A minibinder against a NIPSNAP domain-containing protein

The surface this binder covers, on a NIPSNAP domain-containing protein from Pseudomonadota, is made of a helical stretch, the loop that follows it and the edge of a neighboring sheet. It mixes nonpolar side chains with charged ones and exposed backbone. All structures here are modeled, so every effect on binding is a prediction rather than a measurement.

The target sequence is: MTLDHRWLHGAAFAALVLVTTLANATAATPAPEVAEHDDGTRSASIQQLRIYRVHPGNEQAFHDRFRDHALRIMARHGFDVLATWETESEGLTEFAYLLEWPDTETMQARWADFMADEEWAAIKRETGQRHGRFVDGIEDRTLRPTPYSPRSRFLPAD

The 64-residue starting binder is: MSRRELYEYIKRALEELIETASGSILRALEKFLKRLEEDDFYDEPGDIDDLEEYYKFVNFMLNQ

The binder's second helix lies along target Ala109, Ala112, Met115 and Ala116. Its third helix runs from the target loop around Arg133, past Arg50 and Ile138 in the sheet, to Gln108. Each candidate is made from the best design so far, initially this one.

The first candidate has leucine in place of binder Met61, and next to the starting design it is predicted to bind worse. Both side chains rest against target Gln108 from the end of the third helix, but the pose shifts, and binder Lys31 loses touch with target Glu118. Branched leucine may fit less easily than flexible methionine.

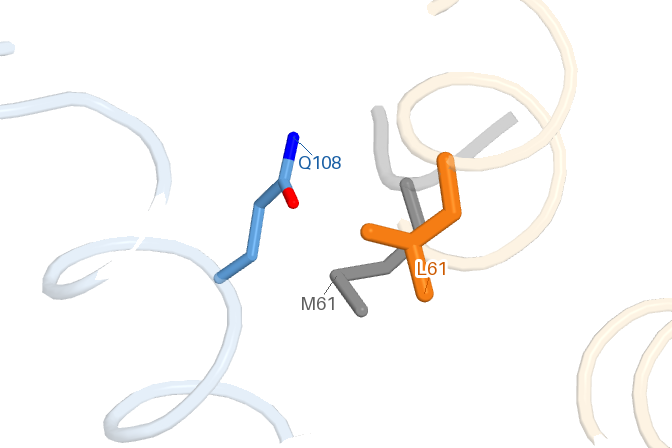
Leucine in place of binder Met61 beside target Gln108, with the old side chain gray, the new one orange and target residues blue. These views use one predicted model apiece and draw its polar contacts as dashes; the description keeps to bonds found in a majority of the models.

If methionine goes in place of binder Glu52 and aspartate in place of Glu53, both in the third helix, binding is expected to weaken. Met52 gives up the salt bridge to target Arg133 and only grazes the surface. The shorter Asp53 still pairs with target Arg50 but loses the hydrogen bond to Tyr52. The pose also moves, and the cost cannot be divided between the replacements.

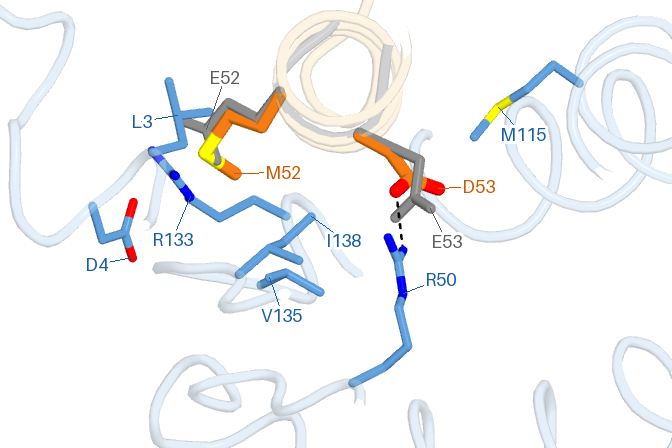
Methionine and aspartate in place of binder Glu52 and Glu53, near target Arg50, Arg133 and Ile138.

With asparagine in place of binder Glu53, predicted binding deteriorates sharply, and no reliable placement emerges. Glutamate pairs with target Arg50, hydrogen-bonds to Tyr52 and lies against Met115 and Ile138. Asparagine is shorter and neutral, so the site probably needs the charge, the reach or both.

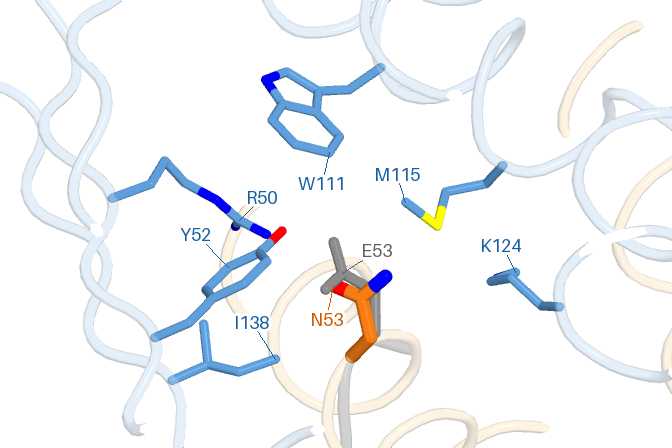
Asparagine in place of binder Glu53, laid onto the earlier pose near target Arg50, Tyr52 and Ile138.

Trying tryptophan in place of binder Phe57 brings a steep drop in modeled binding and leaves the pose uncertain. The phenyl ring extends from the third helix into a nonpolar patch formed by target Trp111, Ala112 and Met115. The larger indole is presumably more than that space can take.

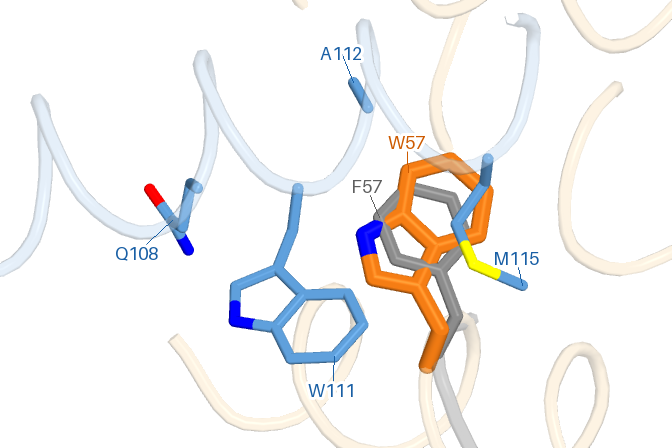
Tryptophan in place of binder Phe57, with target Trp111, Ala112 and Met115.

With tryptophan in place of binder Ile25, the modeled interface is plausibly far less stable. Isoleucine, in the second helix, sits against target Ala109, whose small side chain allows a close approach. A bulky ring could hold the helices apart, though the variant gives no trustworthy pose in which to check.

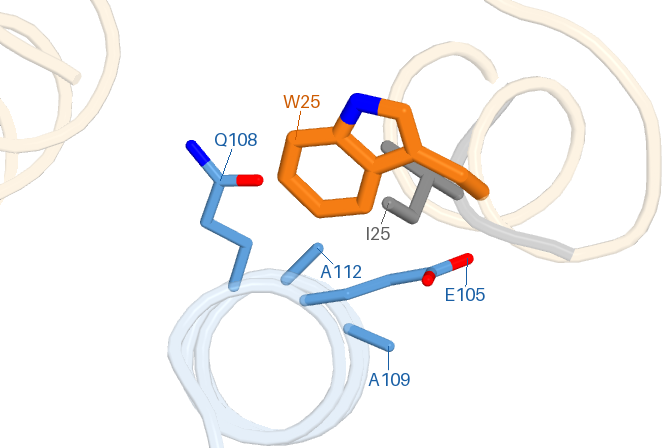
Tryptophan in place of binder Ile25, laid onto the earlier pose near target Gln108, Ala109 and Ala112.

For the binder carrying tryptophan in place of Tyr54, association is predicted to be less favorable than for the starting design. Either ring reaches target Met115 from the third helix, but only tyrosine hydrogen-bonds to target Lys124. Losing the hydroxyl, or adding bulk, may account for the decline.

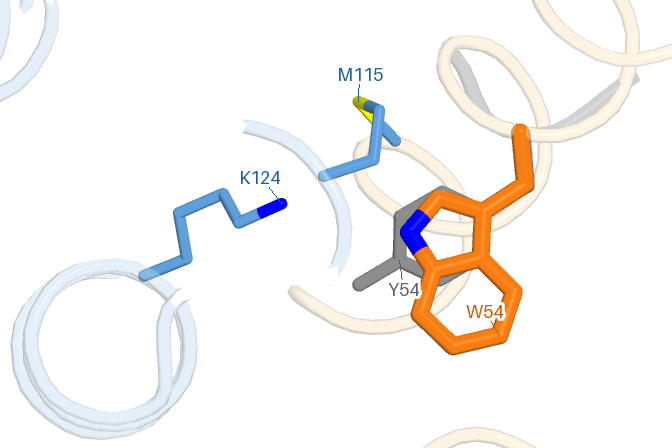
Tryptophan in place of binder Tyr54, with target Met115 and Lys124.

The candidate with alanine in place of binder Met61 is predicted to bind far worse than the starting design, and it finds no dependable pose. A methyl group probably cannot cover target Gln108 as methionine does. Together with the leucine result, this suggests that both length and shape matter here.

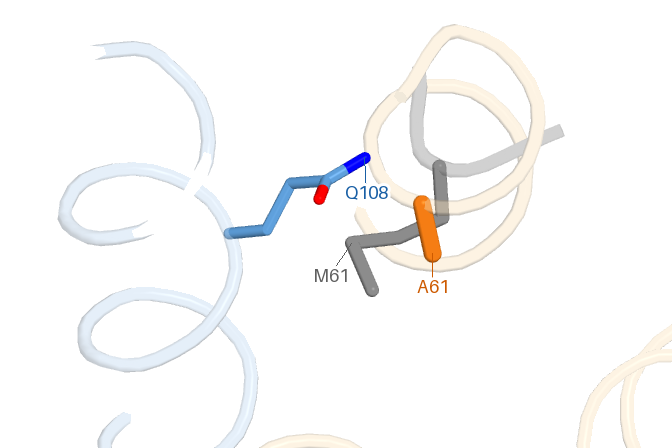
Alanine in place of binder Met61, laid onto the earlier pose beside target Gln108.

Put threonine in place of binder Gly46, and binding is expected to weaken. Glycine, near the start of the third helix, just brushes target Gly128 and Gly132, while threonine makes no lasting contact. So small a change in contacts does not explain the result.

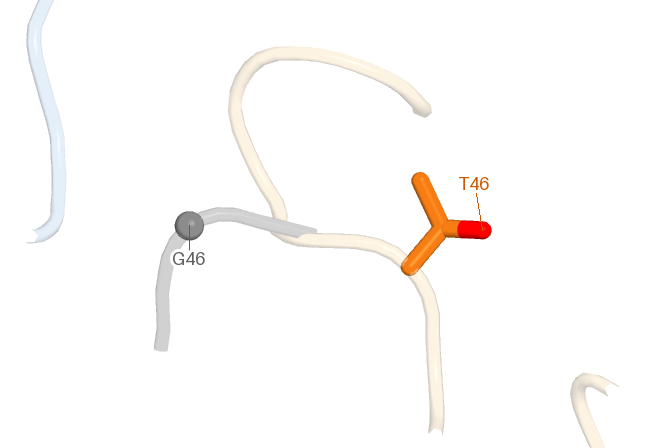
Threonine in place of binder Gly46, with the old binder laid onto the new pose.

With leucine in place of binder Phe32, predicted binding improves, and this becomes the best design so far. Leucine meets the same target residues from the second helix, Met115 and Ala116, but the pose adjusts. Binder Arg35 gains a hydrogen bond to the backbone of target Ala116, and binder Glu52 reaches target Ile138, while some contacts elsewhere lapse. The smaller side chain may let the helix seat more comfortably.

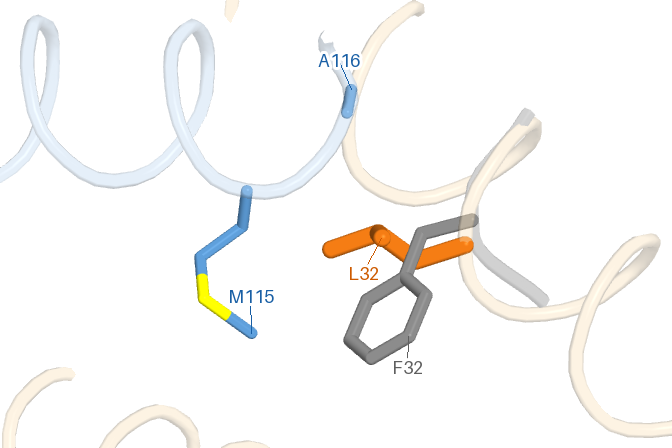
Leucine in place of binder Phe32, with target Met115 and Ala116.

Trying tyrosine in place of the new Leu32 makes modeled binding fall steeply, with no convincing pose left. Tyrosine restores a ring where leucine meets target Met115 and Ala116, and adds a hydroxyl. The order of leucine, phenylalanine and then tyrosine suggests a tight, nonpolar site.

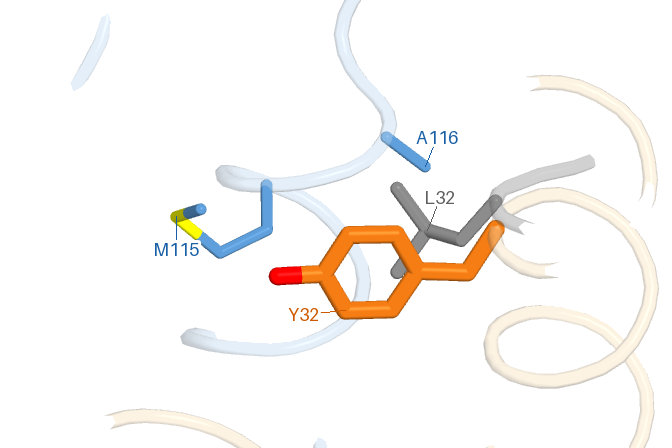
Tyrosine in place of binder Leu32, with target Met115 and Ala116.

With serine in place of binder Asp49 and isoleucine in place of Phe60, the modeled interface is plausibly less stable than in the Leu32 design. These sit toward opposite ends of the third helix. Serine still touches target Val135 but loses aspartate's hydrogen bonds to the backbone of Phe134 and Val135. Isoleucine trades the ring's contacts with target Met107, Gln108 and Trp111 for one with Asp140. The pose shifts too, and either replacement could be responsible.

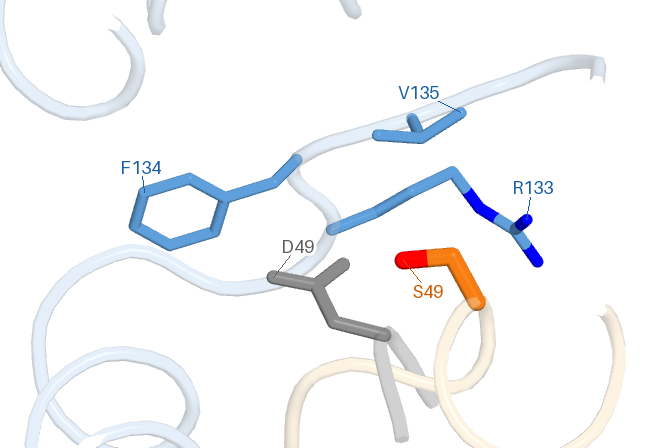
Serine in place of binder Asp49, with target Arg133, Phe134 and Val135.

For the binder carrying isoleucine in place of Ala28, predicted association is disfavored relative to the best design so far. Alanine faces target Ala112 from the second helix. Isoleucine also reaches target Asp113 and Ala116, but binder Lys31 loses its contact with Ala116. The added bulk may crowd a closely fitting seam.

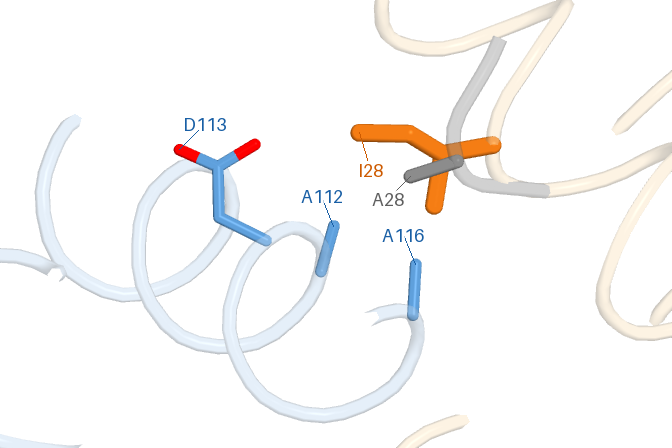
Isoleucine in place of binder Ala28, with target Ala112, Asp113 and Ala116.

Next to the Leu32 design, the candidate with isoleucine in place of binder Phe60 and arginine in place of Gln64 is predicted to bind better, and both replacements are carried forward. Ile60 gives up target Met107, keeps Trp111, adds Asp140 and hydrogen-bonds through its backbone to Gln108. Binder Asn63 also gains a hydrogen bond to target Gln108. Neither residue at the binder's terminal position 64 holds a persistent contact. The credit cannot be assigned to one replacement, but Ile60 is evidently acceptable in this setting, which casts some suspicion on Ser49 in the earlier pair.

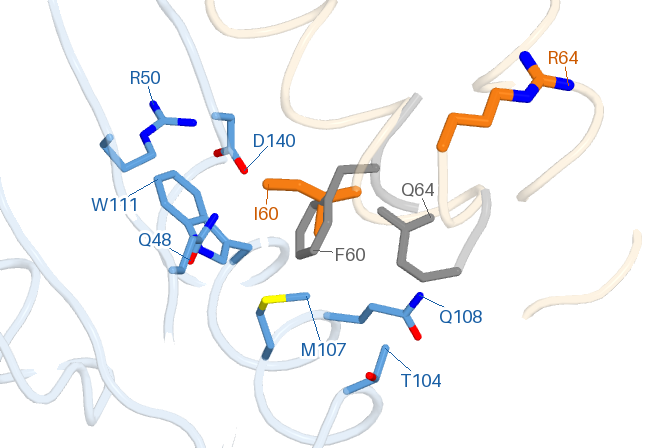
Isoleucine and arginine in place of binder Phe60 and Gln64, near target Gln108, Trp111 and Asp140.

If histidine is introduced in place of binder Phe57, binding is expected to weaken greatly. It stays against target Trp111 and Met115 but exchanges Ala112 for Gln108, and binder Lys31 switches its salt bridge from target Glu118 to Asp113. A smaller, polar ring is probably a poor match for this nonpolar patch.

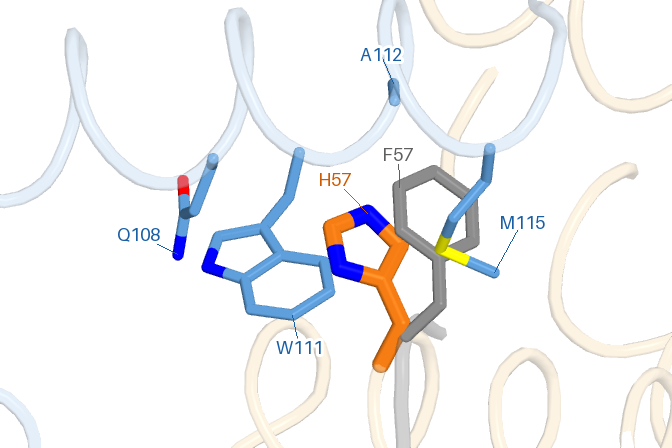
Histidine in place of binder Phe57, with target Gln108, Trp111, Ala112 and Met115.

With asparagine in place of binder Glu44, predicted binding improves, making this the best design so far. Glutamate, in the loop before the third helix, has no stable partner, whereas asparagine lies against target Arg125. Binder Pro45 now meets target Gly128, and binder Leu32 and Arg35 regain target Ala116 and Ala121, respectively. Removing an acid near an arginine might seem unhelpful, but this one was unpaired, and the shorter, neutral residue may help the loop settle.

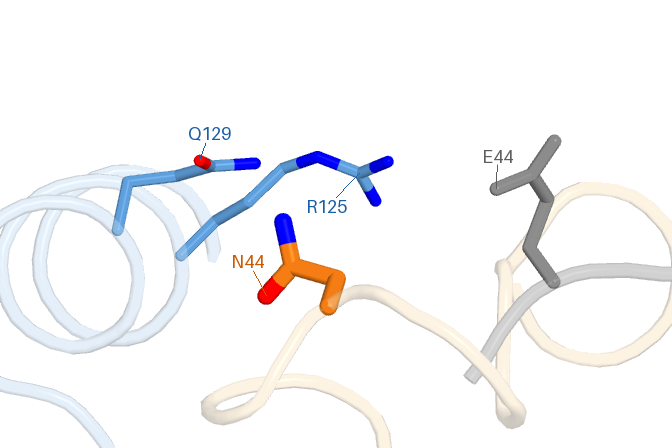
Asparagine in place of binder Glu44, with target Arg125 and Gln129.

Trying histidine in place of binder Arg35 lowers modeled binding. From the second helix, arginine hydrogen-bonds to the backbone of target Met115 and Ala116, touches Ala121 and forms a salt bridge with Glu118. Histidine manages only a hydrogen bond to Glu118, probably because it lacks the reach and dependable positive charge.

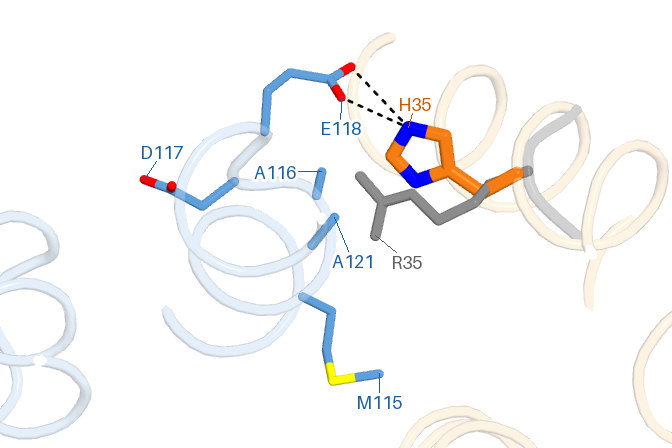
Histidine in place of binder Arg35, with target Met115, Ala116, Glu118 and Ala121.

With histidine in place of binder Phe57, now in the Asn44 design, the modeled interface is plausibly far less stable. This time it keeps all of phenylalanine's partners and adds target Gln108. However, binder Lys31 again leaves target Glu118 for Asp113, and binder Arg35 loses its hydrogen bond to the backbone of target Met115. Touching the same residues seems not to make up for a more polar ring.

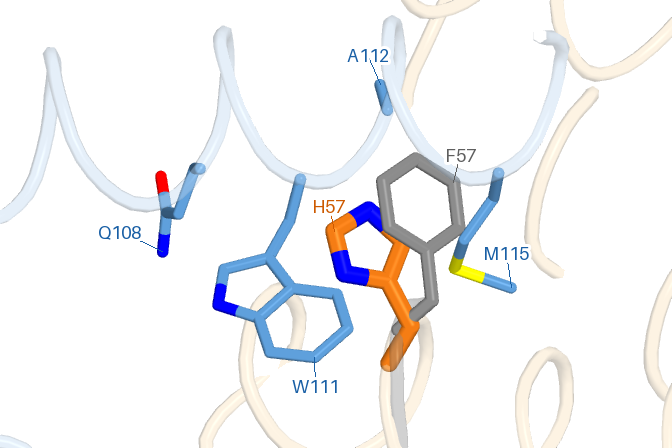
Histidine in place of binder Phe57 in the Asn44 design, with target Gln108, Trp111, Ala112 and Met115.

For the binder carrying arginine in place of Lys56, predicted association is on par with the best design so far, so lysine stays. Both residues reach target Ile138 from the third helix and hydrogen-bond to its backbone. Arginine adds a contact with target Asp140 and a salt bridge to Glu139, but ion pairs at a surface often barely repay the water they displace.

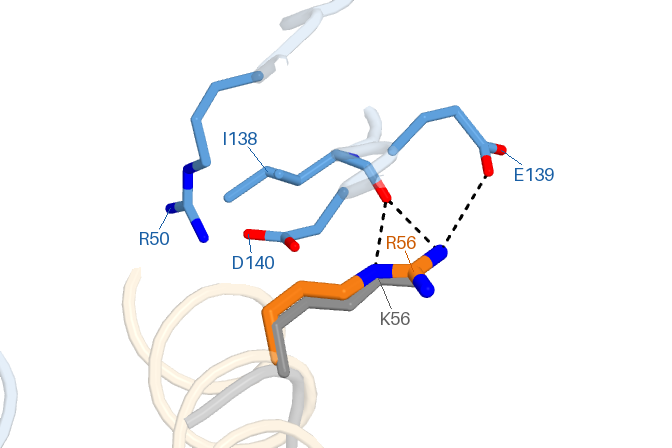
Arginine in place of binder Lys56, with target Ile138, Glu139 and Asp140.

The best design overall carries Leu32, Asn44, Ile60 and Arg64. It is predicted to bind far better than the starting design, and its interface is modeled with confidence.

Its sequence is: MSRRELYEYIKRALEELIETASGSILRALEKLLKRLEEDDFYDNPGDIDDLEEYYKFVNIMLNR

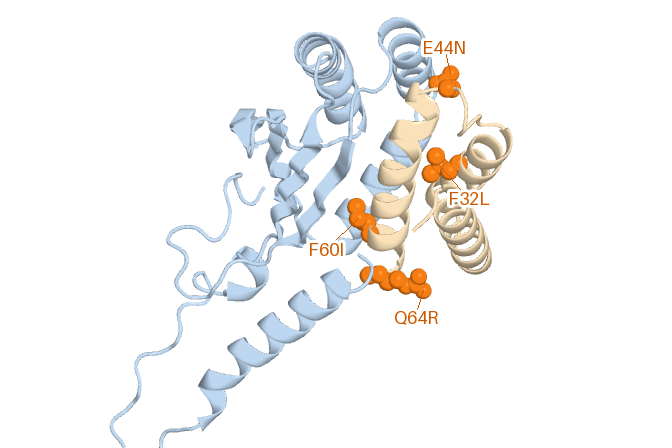
The final complex, with the target pale blue, the binder pale orange and side chains that differ from the start as orange spheres.

The predictions favor a closely fitted nonpolar center against target Trp111, Ala112, Met115 and Ala116, with phenylalanine at binder position 57 and leucine at 32. Beside these, they prefer binder Ile25 and Ala28 facing the target's alanines, and Tyr54 against target Met115. Near target Gln108 they favor methionine at binder position 61, while Ile60 and Arg64 are supported only as a pair.

Around that center, the models favor polar side chains with the right reach. Binder Glu53 serves target Arg50 and Tyr52, binder Arg35 serves target Glu118 and the nearby backbone, and lysine or arginine at binder position 56 meets the backbone of target Ile138. Neutral Asn44 suits the binder's loop beside target Arg125. The final model also pairs binder Asp39 and Asp47 with target Arg125, Asp50 with target Lys124, and Asp49 with target Arg133, although none of these acids was tested alone.

The predictions argue against extra bulk at binder positions 25, 28, 32, 54 and 57, a polar ring at 57, threonine at 46, and shorter side chains at 35, 53 and 61. On this surface, a good fit appears to matter more than touching additional residues.